The target, interleukin-1 receptor type 2-like from Pogona vitticeps (possibly a single domain of it): MQPARPPASPGLHPNMHRLLLALLCSSTCFQGTDSSAHRLPNISSPLLCSPSFGQKFSVLCQGHSAHPSSSLVYWLANETFVDDLYPDGAVTQRSTRESLKCAGRLLLQRKLIFRAFSEKDLQTRFQCTILDPAGAVRKAITWQMKSKKGAPGDC

The starting binder, a 125-residue nanobody: QVQLVESGGGSVQAGGSLRLSCVASGDTSSIGIYGWFRQAPGKEREGVAALIPRRRVTYYADSVKGRFTVSLDNAKNTVYLQMNSLKPEDTALYYCAALTLPPNDDDTYVRWAYWGQGTQVTVSA

Backbone model:
């Protein structure tokens, strides 16, 4: 009998690694110098989204790796290729690279794009994964009911 | 419990090809992702390729895209790394690794739980 596996580590490192240069970087940059090659990747995006049916909508997965040149970022829908579940291209994903100078570190990003958000999408489990030599982190979109009808989709 | 055994390493001249094999045994149905890693002398271990067995989804490091191909033979529980157009900078000890992703919907942090002993690849100029 295999016991339930606890998380190997919290995956979040203290904000005390946010050095010196916070004013030179946007508050959305992952800050701090993390010298541990054993540190797991992290996803800094909250992935807490309030969609609006019929609207174009995007979700950005972003995070950091101690090994950014040896990391992979991707989205799955119901644990399969987005293209397989959405062969018509109603939902797609693409790389978005921004050259953010945040203590000399590159922010890892991958965008999930909904052409027109639908009930099928609300029933679909979308998960972002960042994978590197230390391990993996996985985080799913949480869909929230909007308190006001007609508001634009928002994460 | 999973065990991984690599083979197929060796010496080749630049421009040559090699195919590495990683035979998995034990509870292989629990494997969520296979990875190929390499470590050159005096350098940190780096990821080369990954494969999600259930969907045959593959990912590659930029340094090997177009030259390396990862594949899976489910009948033999064997992951392959086909390495073409080899360069001296590909010289390293190559490791097969595996991790288990829990089947829950919660946020998950996992380490590579299973590692092979490594197989040496040497590319001469």

The site centered on target residues L131 to K139, with the binder's CDR3 lying alongside, backbone to backbone, and also reaching target H38, L40 and R125. CDR2 covered a hydrophobic patch of target L72, Y74 and F81. Numbering is sequential along each chain and follows no antibody scheme. All structures and binding outcomes here are computed predictions, not measurements.

Step 1 was T108D in CDR3, where the threonine had shared a backbone hydrogen bond with target R138. Judged against the starting design, the predicted hold was far looser. The variant could not be placed reliably on the target, so no contacts explained the loss. One possibility is that aspartate, which favors extended strands less than threonine does, disturbed the backbone pairing. T108 stayed.

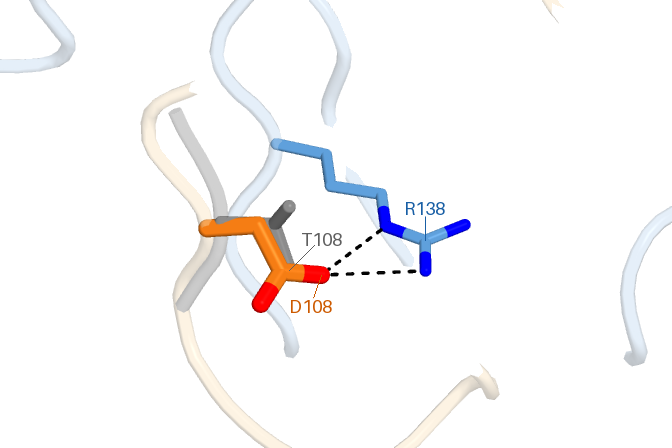
T108D beside target R138, with the old side chain in gray, the new one in orange and the target in blue. Each close-up shows one of several predicted models, with close polar atoms joined by dashes; the discussion ignores those that don't recur across predictions.

Step 2 combined R55K+D105E+D106E. In CDR2, R55 had grazed target F81. In CDR3, D105 had met target R125 through packing, a salt bridge and a backbone hydrogen bond, while D106 only brushed it. The predicted outcome was a gain of affinity, and this became the working design. In a shifted pose, K55 rested against target E79, E105 kept only the backbone bond, and E106 lightly touched target R125 and R138. Lysine near an acidic residue may have helped, but the three replacements were not tested apart.

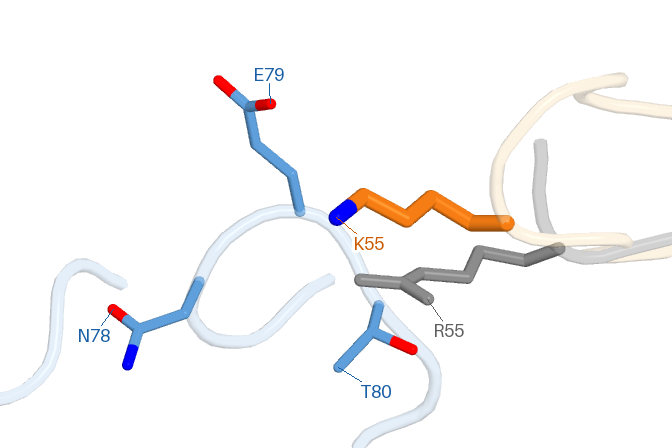
R55K with target N78, E79 and T80.

Step 3, D107N, neutralized a CDR3 aspartate that lay against target K139. Relative to the working design, it was predicted to bind far worse and was dropped. N107 still touched K139 and added a backbone bond to target R138. The pose moved, creating some packing elsewhere but breaking the hydrogen bonds from binder T108 to target R138 and from binder W112 to target D132. A negative charge near K139 probably mattered, although no salt bridge had been seen.

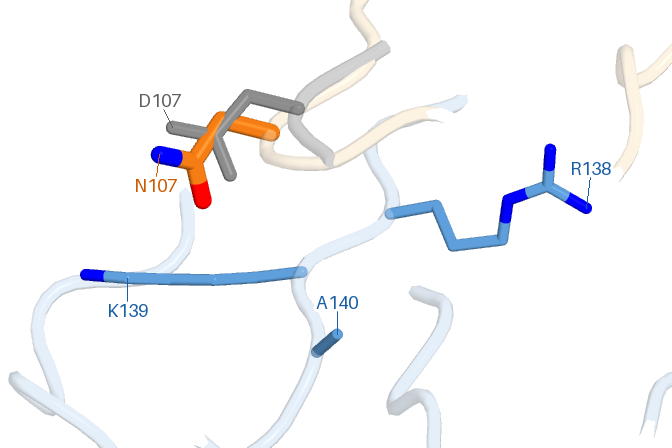
D107N with target R138, K139 and A140.

Step 4 was Y109L, at a CDR3 tyrosine resting on target V137. The modeled grip was much looser than the working design's, so the tyrosine remained. Leucine touched both V137 and target L40 in a shifted pose, and binder Y59 picked up target L72. Those contacts did not account for the loss, though the site may prefer a broad aromatic ring.

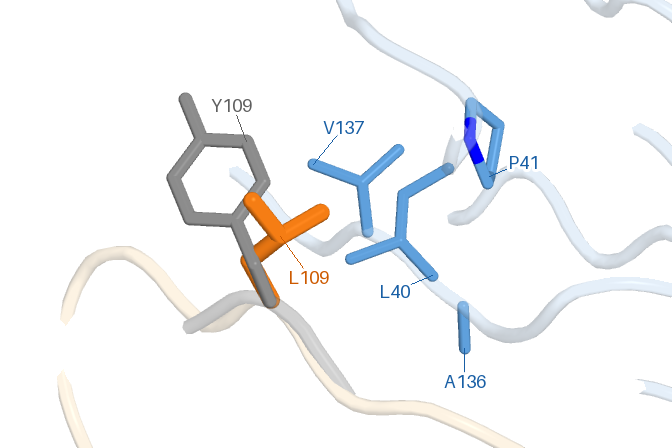
Y109L with target L40, P41, A136 and V137, the old binder laid onto the new pose.

Step 5, R111V, replaced a CDR3 arginine that hydrogen-bonded to the backbone of target H38 and leaned on target L40. The prediction was a large loss of affinity, and R111 was kept. No dependable pose emerged. Valine is short and has no side-chain hydrogen-bond donor, so it presumably could not hold this edge of the site.

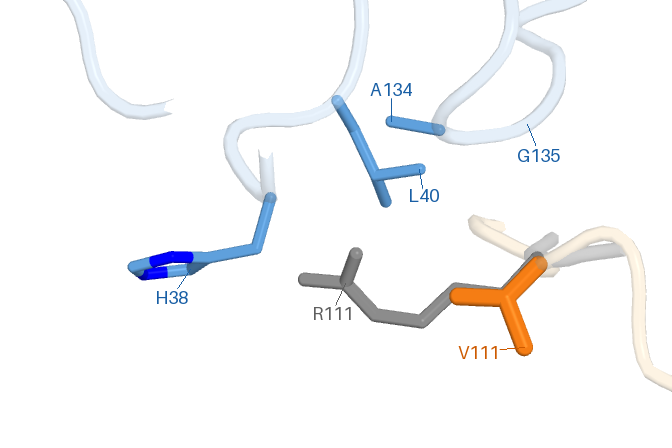
R111V laid onto the earlier design's pose, with target H38, L40, A134 and G135.

Step 6 was W112T. This CDR3 tryptophan had covered target P133, A134 and G135 and hydrogen-bonded to the backbone of target D132. Compared with the working design, the variant was expected to bind far worse and was set aside. Its placement on the target was uncertain. The likely problem was that threonine offered too little surface and reach to cover the turn as the indole ring had.

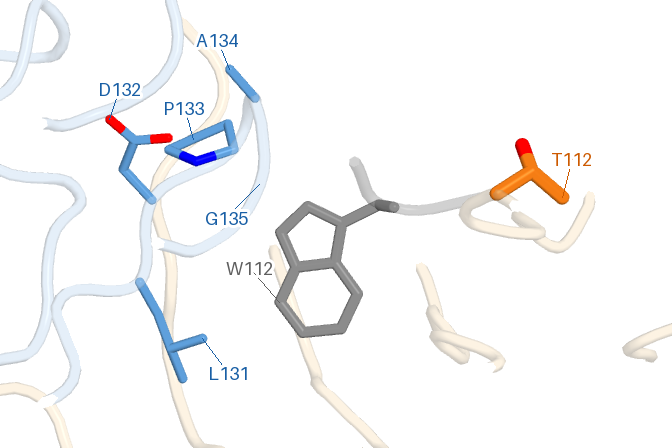
W112T laid onto the earlier design's pose, with target L131 through G135.

Step 7, D107E, returned to the aspartate beside target K139. The predicted hold was firmer, and the replacement joined the working design. E107 still lay against K139, but the pose shifted: binder E106 gained a backbone bond with target A140, and binder Y109 reached target L40 and N42, while binder T108 lost its bond to target R138. Taken with D107N, this suggested that the position wanted an acid, and that one extra methylene let the loop settle more favorably.

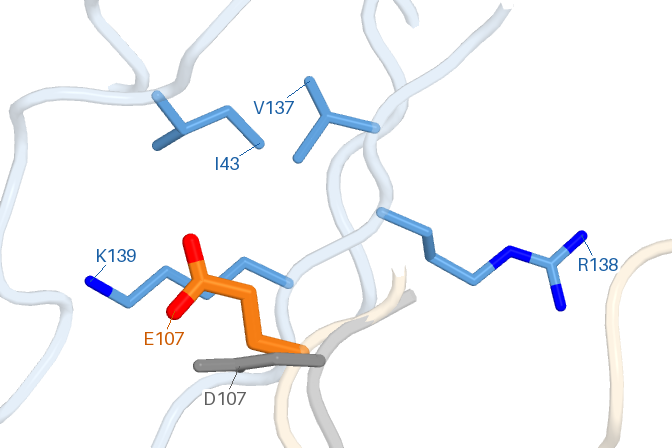
D107E with target I43, V137, R138 and K139.

Step 8 was I33T in CDR1, where isoleucine had sat against target L131. The computed outcome was a loss of affinity, so it was not carried forward. Threonine hardly reached L131, and as the pose moved, binder Y59 lost its hydrogen bond to the backbone of target S69 and its packing with target S70. A hydroxyl may have been a poor neighbor for the leucine, since shielding a polar group from water is costly unless it finds a partner.

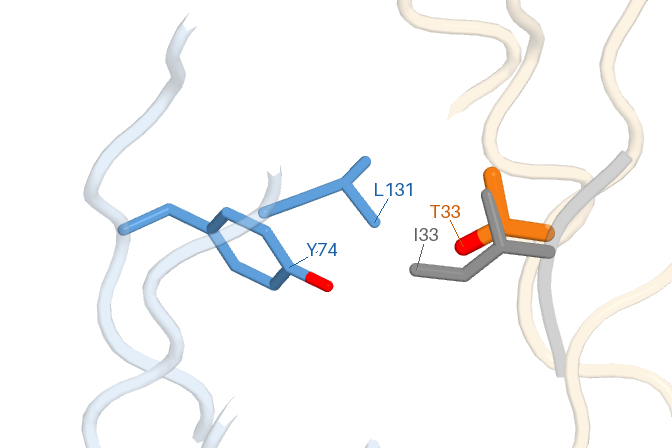
I33T with target Y74 and L131.

Step 9, V57L, enlarged a CDR2 valine in contact with target F81. It was predicted to bind about the same as the working design, which kept the valine. Leucine spread across target L72, Y74 and F81. The patch apparently accepted either aliphatic side chain, and touching more residues brought no clear benefit.

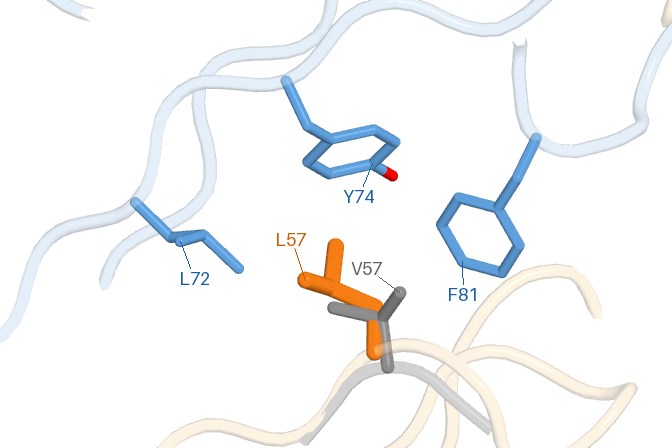
V57L with target L72, Y74 and F81, the old binder laid onto the new pose.

Step 10, E106D, undid one replacement from step 2. The glutamate had been making a backbone bond with target A140 and a hydrogen bond to target T142. The modeled hold was neither firmer nor looser, and E106 stayed. Aspartate preserved the backbone bond and exchanged the T142 contact for a salt bridge with target R125, plausibly an even trade.

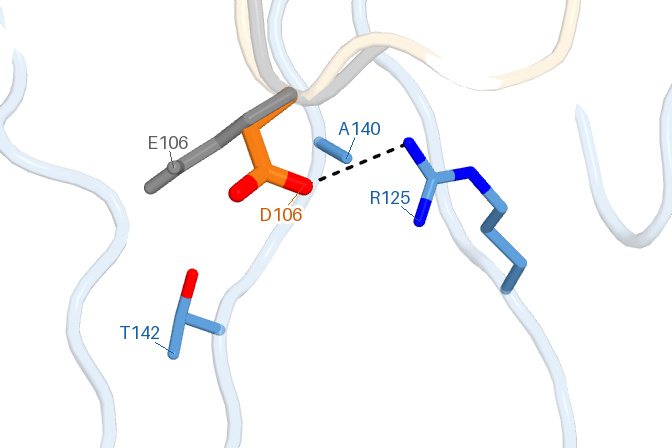
E106D with target R125, A140 and T142.

Step 11 was L101P, at a CDR3 leucine lying against target R138. A large loss of affinity was predicted, and the leucine was retained. Proline only skimmed R138, binder Y109 lost target N42, and binder N104 gained a contact with target R125. Leucine probably covered the nonpolar part of the R138 side chain, and proline may also have restricted the loop's shape.

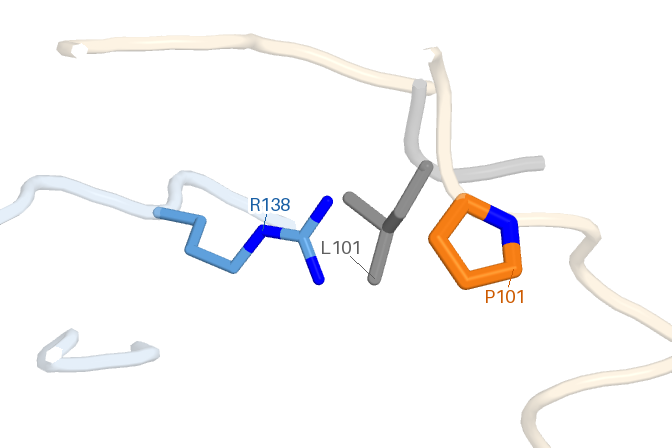
L101P with target R138.

Step 12 combined Y59P+Y109H+V110Y. In CDR2, Y59 had hydrogen-bonded to the backbones of target S69 and S70 and rested on the latter. In CDR3, Y109 had touched target L40, N42 and V137, and V110 had both packed and paired backbones with target A136. Relative to the working design, the trio was expected to bind far worse and was discarded.

P59 touched target L72 but made neither hydrogen bond, and H109 lost N42. Y110 kept the backbone pairing while its side chain packed against and hydrogen-bonded to target R138. Binder E106 also lost its bond with target A140. Removing the two original tyrosines may have outweighed the new contacts, but no single replacement could be blamed.

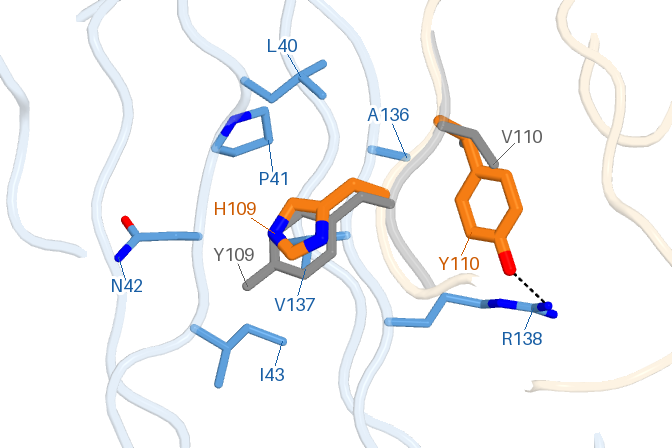
Y109H+V110Y with target L40 through I43 and A136 through R138.

Step 13, I33A, shortened the CDR1 isoleucine that touched target L131. The predicted hold was firmer, making this the working design. Alanine still contacted L131, while binder I52 gained target F81, and binder Y59 gained target L72 and L131 but gave up its bond to target S69. A small nonpolar side chain seemingly let the neighbors close in. That also argued against reduced size alone as the trouble with threonine.

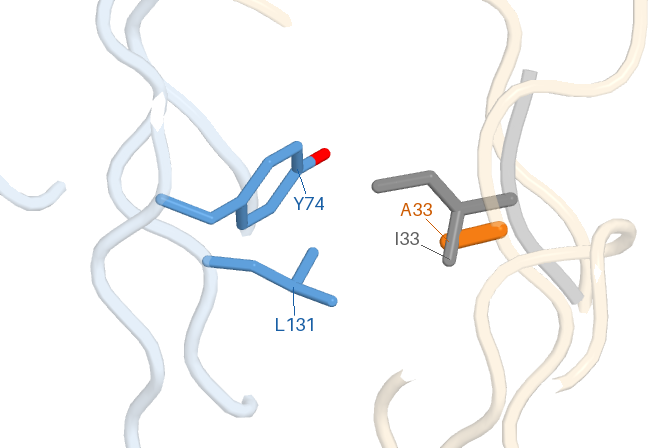
I33A with target Y74 and L131.

Step 14 was I52V+R111P+W112F. In CDR2, I52 had lain against target Y74 and F81. R111 still held target H38 and L40, while W112 covered target L131 and A134 and hydrogen-bonded to the backbones of target D132 and P133. The predicted outcome was a loss of affinity, and none of the three was kept.

V52 retained only Y74, and P111 made just glancing contacts. F112 covered the turn and formed a backbone bond with A134, but lacked the tryptophan's hydrogen bonds. Binder L99 also lost target L131, and binder Y109 lost target L40. The missing hydrogen-bond donors were a plausible cause, though their effect could not be separated from the lost packing.

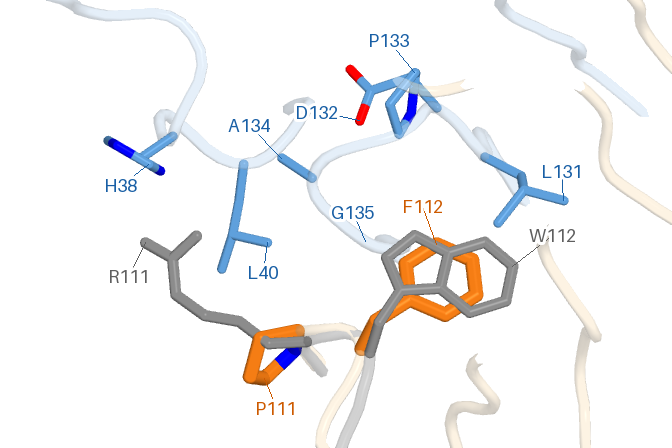
R111P+W112F with target H38, L40 and L131 through G135.

Step 15 repeated V57L, now with A33 in place and the valine touching target L72 and F81. It was predicted to bind about as well as the working design, so V57 remained. Leucine kept F81 and traded L72 for target Y74, again suggesting a tolerant hydrophobic position.

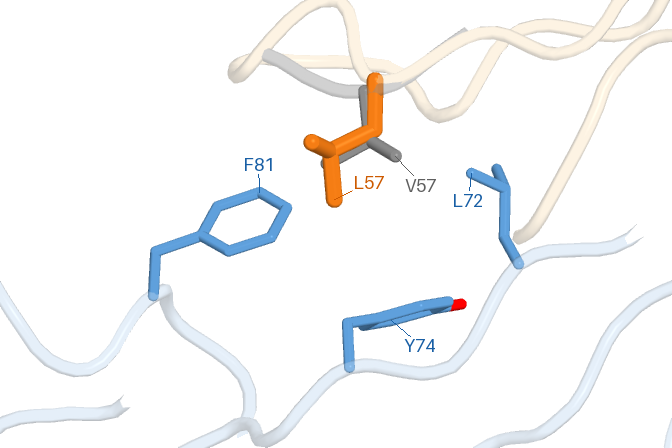
V57L with target L72, Y74 and F81.

Step 16 combined I52E+L101Q+Y109I. I52 had contacted target Y74 and F81, L101 target R138, and Y109 target L40 and V137. The modeled hold was far looser, and the working design stood. E52 hydrogen-bonded to Y74 and formed a salt bridge with R138, Q101 found no lasting contact, and I109 touched the same residues as the tyrosine had. Binder Y59, D62 and L99 lost their contacts with target S71, S69 and L131, respectively. The new polar bonds probably did not repay the lost hydrophobic packing, although each replacement's share was unknown.

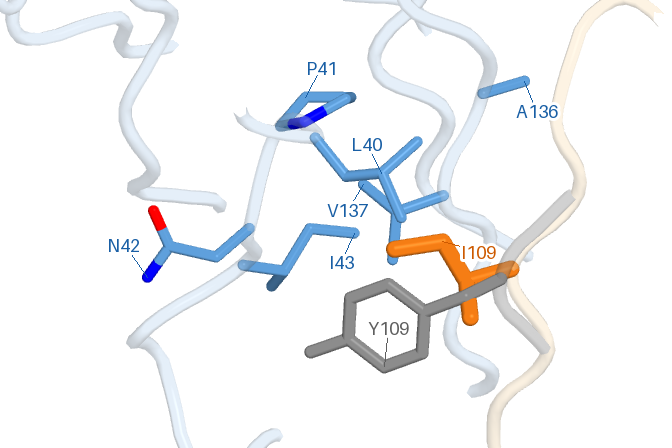
Y109I with target L40 through I43, A136 and V137.

The best design overall carried I33A+R55K+D105E+D106E+D107E, from steps 2, 7 and 13. It was predicted to bind far better than the start, with a confidently modeled interface in which binder T108 again paired with target R138.

Its sequence: QVQLVESGGGSVQAGGSLRLSCVASGDTSSIGAYGWFRQAPGKEREGVAALIPRKRVTYYADSVKGRFTVSLDNAKNTVYLQMNSLKPEDTALYYCAALTLPPNEEETYVRWAYWGQGTQVTVSA

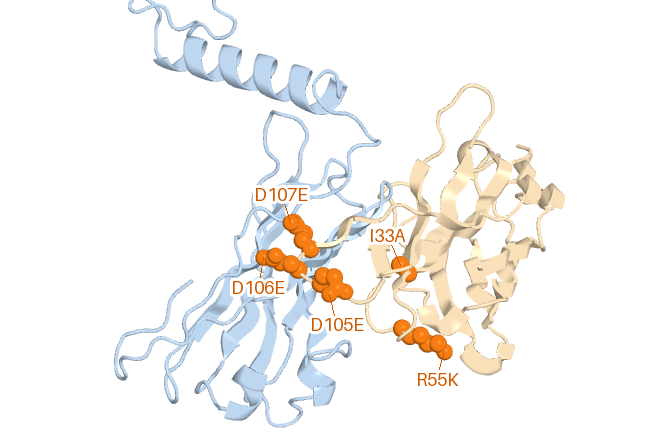
The whole final complex, with the target in pale blue, the binder in pale orange and the side chains that differ from the start as orange spheres.

Against this target, the predictions favored a CDR3 whose positions 106, 108 and 110 paired backbones with target A140, R138 and A136. Around that pairing they favored keeping binder L101, T108, the aromatic Y109, the long hydrogen-bond donor R111 and the large ring of W112, since the single replacement tried at each caused a large predicted loss. Position 107 did best as glutamate beside target K139, and either acid served at 106.

Outside CDR3, the predictions favored a small nonpolar residue at binder position 33 and accepted valine or leucine at 57. They also leaned toward keeping I52 and Y59 on the hydrophobic patch, though those were changed only in combinations. They disfavored a hydroxyl at 33, proline at 101, a neutral amide at 107, aspartate at 108, and smaller side chains at 109, 111 and 112.